Side-chain substitutions in a minibinder against a DUF2505 domain-containing protein

The target is a DUF2505 domain-containing protein from Myxococcota.

Target sequence: MGKFTLTHEINCNLETFWKLFLDKTFNEELYRKELGFPEFTITEQVETATEIIRRSAGKPKMNLPGPVEKLLGSGFRYTEEGRLNKATNVWTFKLTPSTLADKMRNEGVVRAEAIGDNKVRRIAEITIEAKVFGVGGMLESSAEKELRQGWELSAVFMNKWIAQGKTA

Starting minibinder sequence: MDKKEKKKLFKKLLKKMIDKLYEKAKKDKDNKEDIKDMAIAVVIIAHFAFRNGDEVPYDKLVDFYFEISDDDDDDDDDR

Backbone model:
């Protein structure tokens, strides 16, 4: 089981941060353009009295030899469910992969702190578990490296978005 | 060894590991699904390495390949 914390600084106030974090256009450009996902869709986003709930589906870019890639069928995919608690401003999320779903956990919590008039500290606490004999630890370590890079790119892209004067 | 040569060598190793794991799954009926899950996990590890442009965990995958080759004898020795 791998548990790790990722911290990034975003050049905005808290209201703007959560607006971008939940923005459909921003997220679709992040995944499709910056992370290079061939497919990414926010399939549902609903707001209740207490929560904002988002569901998404993605297909990461594959770079595998053809014979090996065929073992994944239509390719590796995932769905994600995330929830923002409106009273606490804590986002919880869980990813469900298209394969090994019963042996993997990929989930976490995101919160944000104002650390200045125009600066937010984004804090992601992530749990990766792969209960696969012999290679579970290697899979967990590889997934952590992937997530660290993706979350770093997301912070860079969010700051670029803000600097360009874009809004949701 | 340059990056392109390392990637080519890793693709060959990956294929050998997958072939070996599927061979084990045919022989080990009781652990067949767990062995197939190992093969899928190896494919995902390779995907993450290639997607990120990071150094492939070559040494660890080679170690794993030898571990699964050694484990073949444990199930056959008892009877």
């Amino acid at each position: 089981m791998g548990k790790f914390t990722l911290t990034h600084e975003i050049n905005c106030n808290l209201e703007t941060f959560w607006k971008l974090f939940l923005d459909k256009t921003f997220n679709e450009e992040l995944y499709r353009k910056e992370l290079g996902f061939p497919e990414f869709t926010i399939t549902e986003q609903v707001e209740t009295a207490t929560e904002i709930i988002r569901r998404s589906a993605g297909k990461p870019k594959m770079n595998l030899p053809g014979p090996v890639e065929k073992l994944l069928g239509s390719g590796f995919r995932y769905t994600e469910e995330g929830r923002l608690n409106k009273a606490t401003n804590v986002w919880t999320f869980k990813l469900t992969p298209s394969t090994l779903a019963d042996k993997m956990r990929n989930e976490g919590v995101v919160r944000a702190e104002a650390i200045g008039d125009n600066k937010v500290r984004r804090i992601a606490e992530i749990t990766i578990e792969a209960k696969v004999f012999g290679v579970g630890g290697m899979l967990e370590s590889s997934a952590e490296k992937e997530l660290r890079q993706g979350w770093e790119l997301s912070a860079v892209f969010m700051n670029k978005w803000i600097a360009q004067g874009k809004t949701a | 060894m340059d990056k392109k040569e390392k990637k080519k060598l890793f693709k060959k190793l990956l294929k050998k590991m997958i072939d070996k794991l599927y061979e084990k799954a045919k022989k080990d009926k009781d652990n067949k699904e767990d062995i197939k899950d190992m093969a899928i996990a190896v494919v995902i590890i390779a995907h993450f390495a290639f997607r990120n442009g990071d150094e492939v965990p070559y040494d660890k995958l080679v170690d794993f390949y030898f571990e699964i080759s050694d484990d073949d004898d444990d199930d056959d020795d008892d009877r």

The structures and binding effects that follow, however reasonable they seem, are computed and have not been measured.

With the starting design as the template, the first round changes lysine 60 to arginine and leucine 61 to asparagine in the binder's third helix. Predicted binding is greatly reduced. Both original residues lie against target Met138, whereas the variant cannot be placed reliably on the target. Polar asparagine is a plausible cause, being a poor partner for methionine, but the two substitutions are not separated.

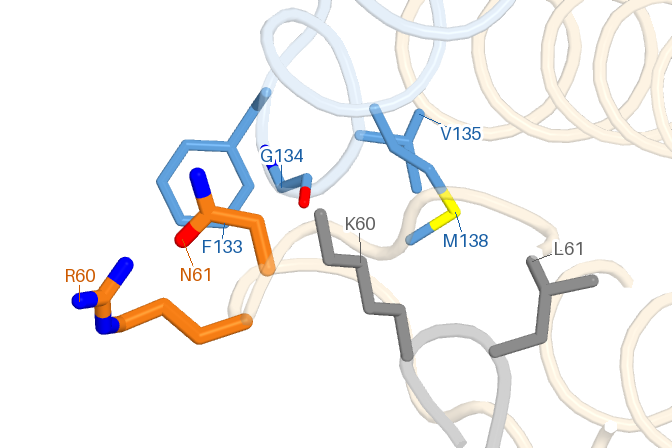
Lysine 60 to arginine and leucine 61 to asparagine, overlaid on the template's pose near target Val135 and Met138, with old side chains gray, new ones orange and target residues blue. In every panel, a dashed line is a polar contact in that particular model; a bond that most other predictions lack is treated as absent in the text.

Round two changes tyrosine 22 to lysine, aspartate 34 to proline and phenylalanine 64 to serine, and the modelled interaction gets weaker. Position 22, in the first helix, loses its contact with target Leu71, and position 34, in the second, loses a salt bridge to target Lys103. Ser64, in the third, hydrogen bonds to the backbone of target Gly134 but gives up the ring's contact with Val135. The new bond apparently does not offset these losses.

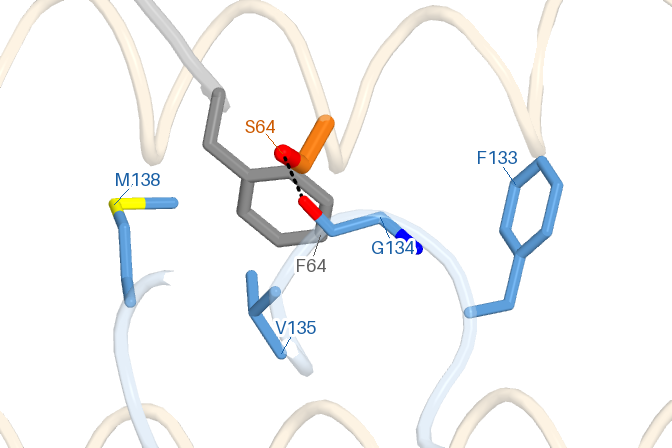
Phenylalanine 64 to serine, beside target Gly134 and Val135.

Changing tyrosine 22 to arginine, isoleucine 40 to leucine and alanine 41 to valine in round three is predicted to diminish binding. Arg22 only grazes target Leu71. In the second helix, Leu40 adds target Leu72 to its partners Thr99 and Leu100, and Val41 reaches beyond target Val132 to Val135 and Leu139. More contact is thus no guarantee of a better design. Loss of the tyrosine or crowding at position 41 could be responsible.

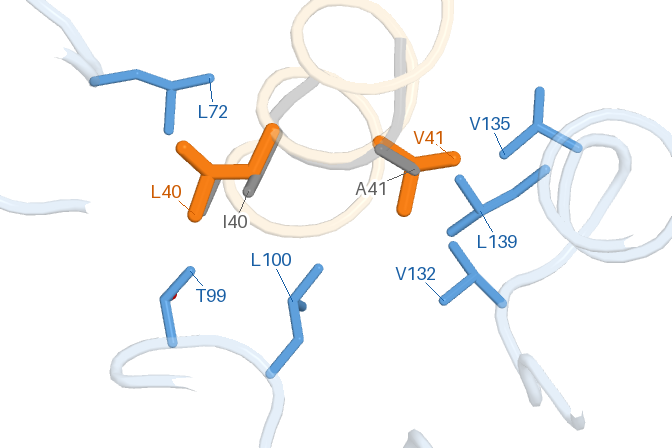
Isoleucine 40 to leucine and alanine 41 to valine, among target Leu72, Leu100, Val132 and Leu139.

Round four changes alanine 41 to arginine, phenylalanine 50 to leucine and arginine 51 to lysine, all in the second helix. The modelled interaction becomes much weaker, with no dependable bound arrangement. In the template, Ala41 sits against target Val132, Phe50 covers target Asn63 and Leu64, and Arg51 pairs with target Glu146. A long, charged side chain in the alanine's nonpolar site seems the likeliest difficulty.

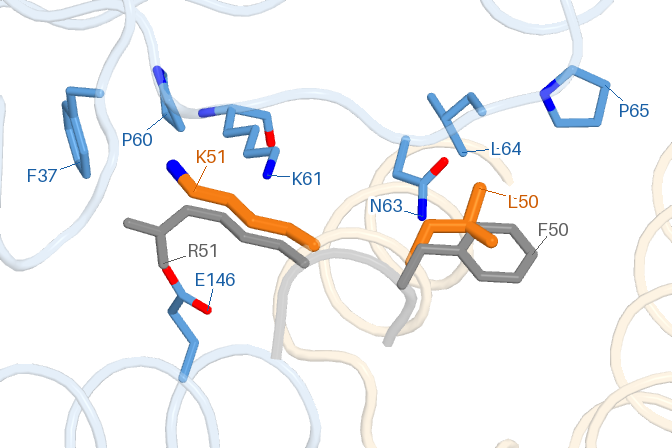
Phenylalanine 50 to leucine and arginine 51 to lysine, overlaid on the template's pose near target Asn63, Leu64 and Glu146.

In round five, phenylalanine 50 to tyrosine and leucine 61 to glutamate together reduce predicted binding. Tyr50 does not hold the contacts with target Asn63 and Leu64. Glu61 leaves target Met138, as does the binder's neighbouring Lys60. Each substitution adds polarity to a side chain that served for packing, and the result agrees with the first round in suggesting that position 61 is best kept nonpolar.

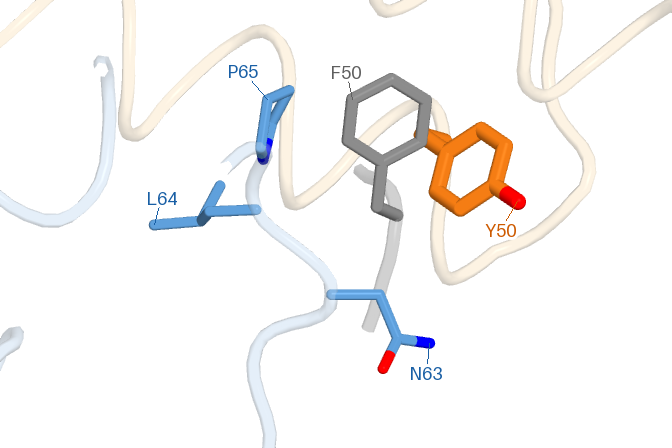
Phenylalanine 50 to tyrosine, beside target Asn63, Leu64 and Pro65.

Round six changes aspartate 37 to arginine and histidine 47 to lysine, which is predicted to diminish binding sharply. The model no longer settles on a complex. In the template's second helix, Asp37 touches target Leu100 and forms a salt bridge with Lys103, while His47 rests on target Met62 and Leu64. Arginine would turn a charge attraction into repulsion, and lysine would bring a charge to a nonpolar surface. Either could account for the loss.

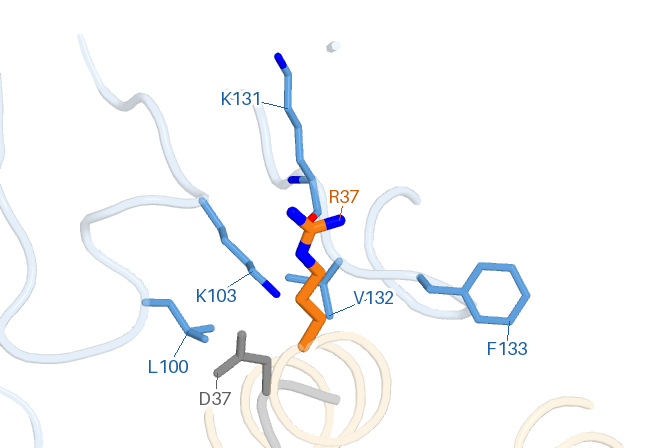
Aspartate 37 to arginine, overlaid on the template's pose near target Leu100 and Lys103.

Round seven brings isoleucine 40 to leucine, valine 43 to alanine and aspartate 54 to glutamate, and predicted binding is essentially unchanged. Leu40 extends to target Leu71 and Leu72, while the small Ala43 largely withdraws from Val68 and Leu72. In the binder's loop after the second helix, the longer Glu54 reaches target Lys145 to form a salt bridge. Gains and losses may cancel, and the template stays. Leucine is tolerated at position 40 here, which points toward the other substitutions of round three.

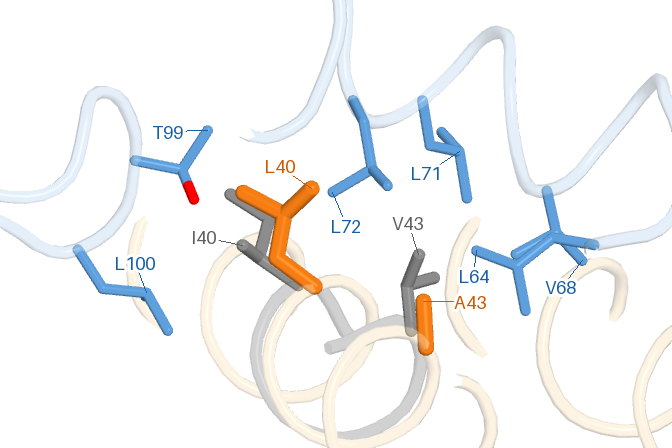
Isoleucine 40 to leucine and valine 43 to alanine, facing target Val68, Leu71, Leu72 and Leu100.

With isoleucine 45 to valine and phenylalanine 48 to glutamate in round eight, the modelled interaction weakens. Both lie in the second helix. Val45 keeps the same target partners, Met138 and Leu139. Phe48 spans target Leu139, Ser142, Ala143 and Glu146, but Glu48 retains only Ser142. A carboxylate probably suits this partly nonpolar site poorly, especially with the target's own glutamate nearby.

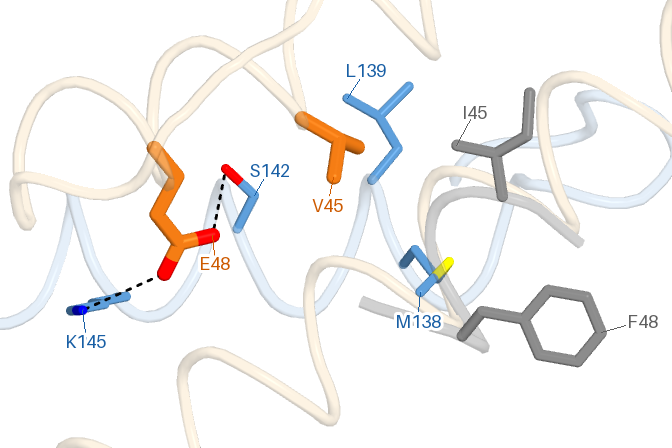
Isoleucine 45 to valine and phenylalanine 48 to glutamate near target Met138, Leu139 and Ser142, with the old binder overlaid on the new pose.

Round nine changes aspartate 37 to tryptophan and isoleucine 45 to tyrosine. Predicted binding falls steeply, and the binder's position becomes uncertain. Tryptophan cannot make the salt bridge to target Lys103, and tyrosine may be too large for the isoleucine's place against target Met138 and Leu139. As in round six, removing Asp37 accompanies a large loss, though neither round isolates it.

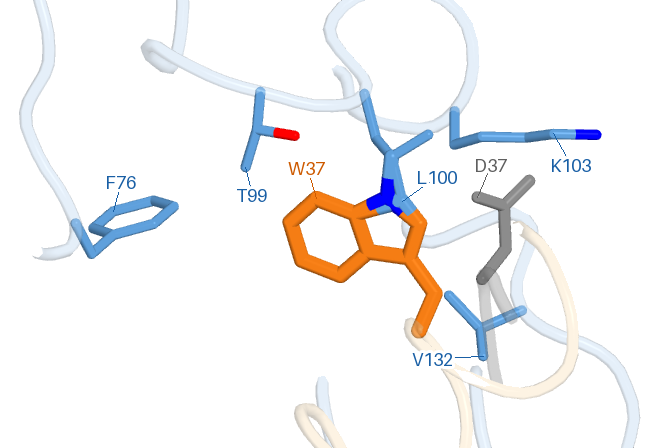
Aspartate 37 to tryptophan, near target Leu100, Lys103 and Val132.

Methionine 38 to glutamine and arginine 51 to lysine, in round ten, leave the modelled interaction about as strong as before. In the second helix, Met38 lies against target Val132 and Phe133. Gln38 keeps the former and hydrogen bonds to the backbone of the latter, perhaps an even exchange. Lys51 preserves the salt bridge to target Glu146, so it is unlikely to explain round four on its own. Neither substitution is retained from this round.

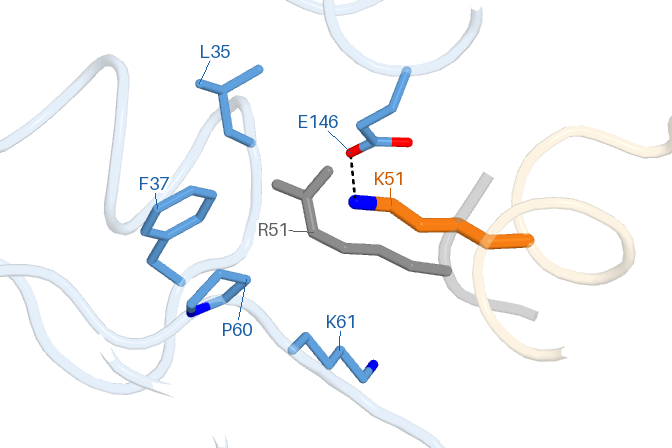
Arginine 51 to lysine, near target Lys61 and Glu146.

Round eleven changes valine 42 to glycine and arginine 51 to aspartate, and predicted binding is severely reduced. No trustworthy complex emerges. Val42 only brushes target Val135, but glycine may destabilize the second helix, which carries most of the interface. Asp51 would face target Glu146 with a like charge. Since lysine is tolerated there, positive charge appears to matter more than the particular side chain.

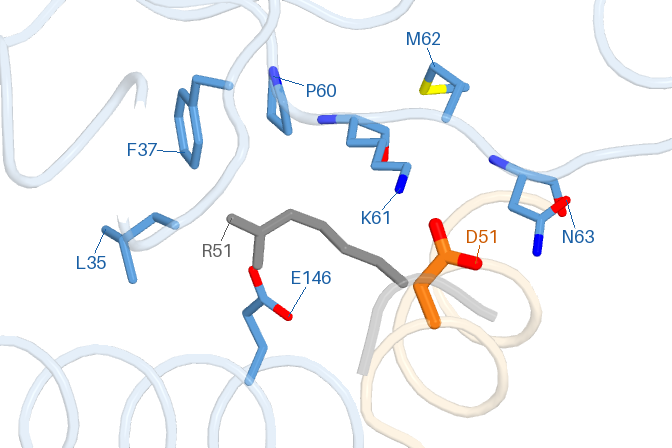
Arginine 51 to aspartate, overlaid on the template's pose near target Lys61 and Glu146.

In round twelve, methionine 17 to leucine and asparagine 52 to phenylalanine make little difference to predicted binding. Position 17, in the first helix, has no lasting target contact in either form. At the end of the second helix, Asn52 hydrogen bonds to target Glu146, whereas Phe52 lies across Lys145, Glu146 and Gln149. Packing on these long side chains seems roughly to replace the bond. The starting design remains the template.

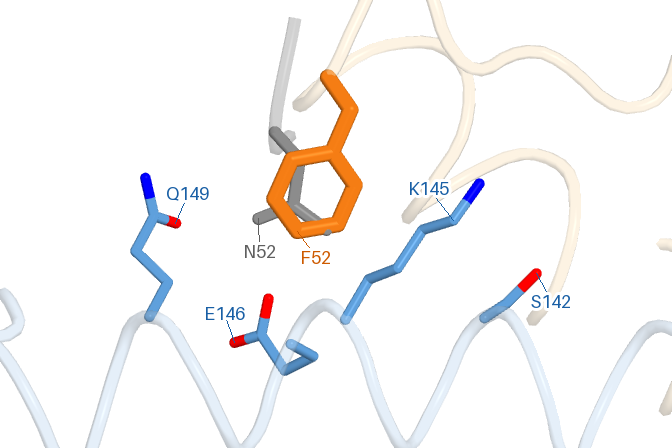
Asparagine 52 to phenylalanine near target Lys145, Glu146 and Gln149, with the old binder overlaid on the new pose.

Round thirteen changes phenylalanine 48 to leucine and proline 57 to methionine, a pair predicted to boost binding greatly. Leu48 keeps target Ser142 and Glu146 while releasing Leu139 and Ala143. In the third helix, Pro57 scarcely reaches target Met138, but Met57 rests against it. Elsewhere, binder Met38 and Ile45 gain target Val135 and binder Asp54 pairs with target Lys145, while binder Leu61 and Phe64 lose target Met138 and Gly134, respectively. A smaller side chain that is still nonpolar at position 48 may let the helices reseat, and methionine may improve both packing and helix formation. The credit cannot be divided, and both substitutions enter the template.

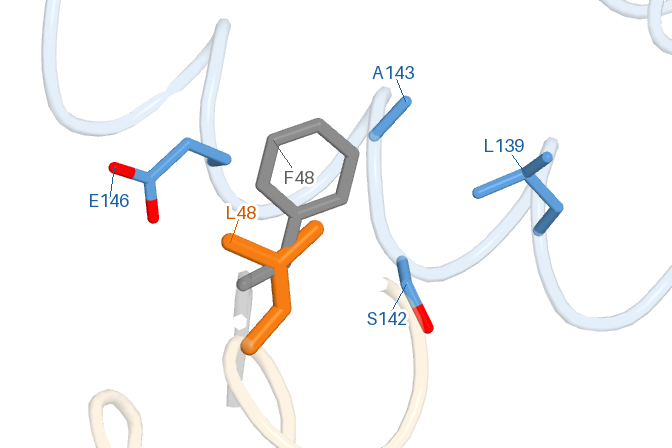
Phenylalanine 48 to leucine, beside target Leu139, Ser142, Ala143 and Glu146.

Round fourteen changes lysine 8 to glutamate and aspartate 34 to glutamate, with no appreciable effect on predicted binding relative to the new template. Position 8, in the first helix, stays clear of the target. Glu34 gives up the salt bridge to target Lys103 and touches Phe133 instead, suggesting that this bridge is dispensable when another contact replaces it. The template is kept.

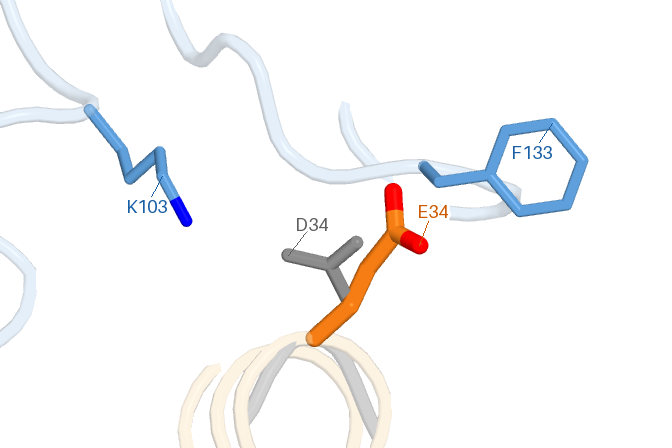
Aspartate 34 to glutamate, with target Lys103 and Phe133.

Round fifteen changes methionine 38 to glutamine, valine 43 to isoleucine and asparagine 52 to histidine, and the modelled interaction gets stronger. Gln38 trades target Val135 for Val132, stays against Phe133 and hydrogen bonds to its backbone. Ile43 adds target Leu71 to the valine's contacts with Leu64, Val68 and Leu72. His52 keeps the hydrogen bond to target Glu146 while laying its ring against Lys145 and Gln149, combining what asparagine and phenylalanine offered separately. Gln38 came with no gain in round ten, so the other two are likelier contributors, though none is isolated. All three are carried forward.

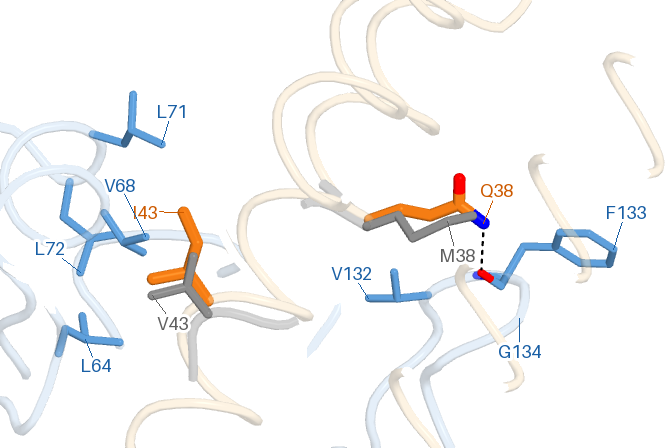
Methionine 38 to glutamine and valine 43 to isoleucine, near target Val68, Leu71, Leu72, Val132 and Phe133.

This is the best design overall, with a confidently modelled interface and far stronger predicted binding than the starting design. It differs from the start by Gln38, Ile43, Leu48, His52 and Met57.

Final minibinder sequence: MDKKEKKKLFKKLLKKMIDKLYEKAKKDKDNKEDIKDQAIAVIIIAHLAFRHGDEVMYDKLVDFYFEISDDDDDDDDDR

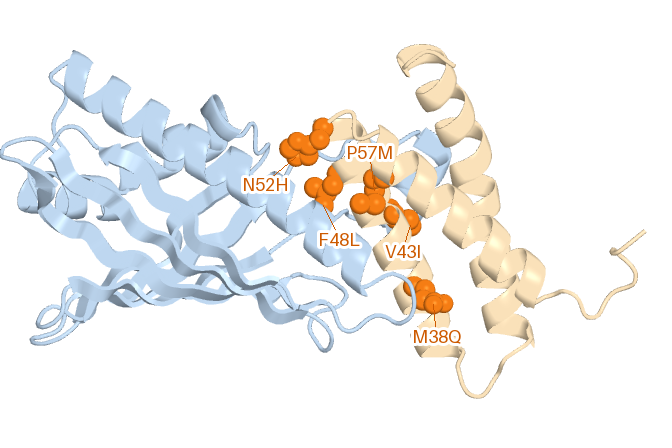
The whole final complex, with the target pale blue, the binder pale orange and the side chains that differ from the start as orange spheres.

The predictions favor a binder whose second helix presents medium-sized aliphatic side chains: isoleucine or leucine at 40 against target Thr99 and Leu100, Ile43 against target Val68, Leu71 and Leu72, Ile44 and Ile45 around target Leu139, and Leu48 over target Ser142, with a small residue at 41. Binder His47 and Phe50 cover the target loop from Met62 to Pro65. From the first helix, Leu14 and Ile18 meet target Val68 and Leu71, and from the third, Met57, Leu61 and Phe64 gather around target Met138.

Around this core, the predictions favor matched polar groups: acidic Asp37 for target Lys103, arginine or lysine at 51 for target Glu146, His52 to both pack and hydrogen bond, and an acid at 54 for target Lys145. Methionine or glutamine serves at 38. They disfavor, always on the evidence of combined substitutions, reversed charges at 37 or 51, bulky residues at 37, 41 or 45, added polarity or charge at 47, 48, 50, 61 or 64, basic residues in place of Tyr22, and glycine within the second helix.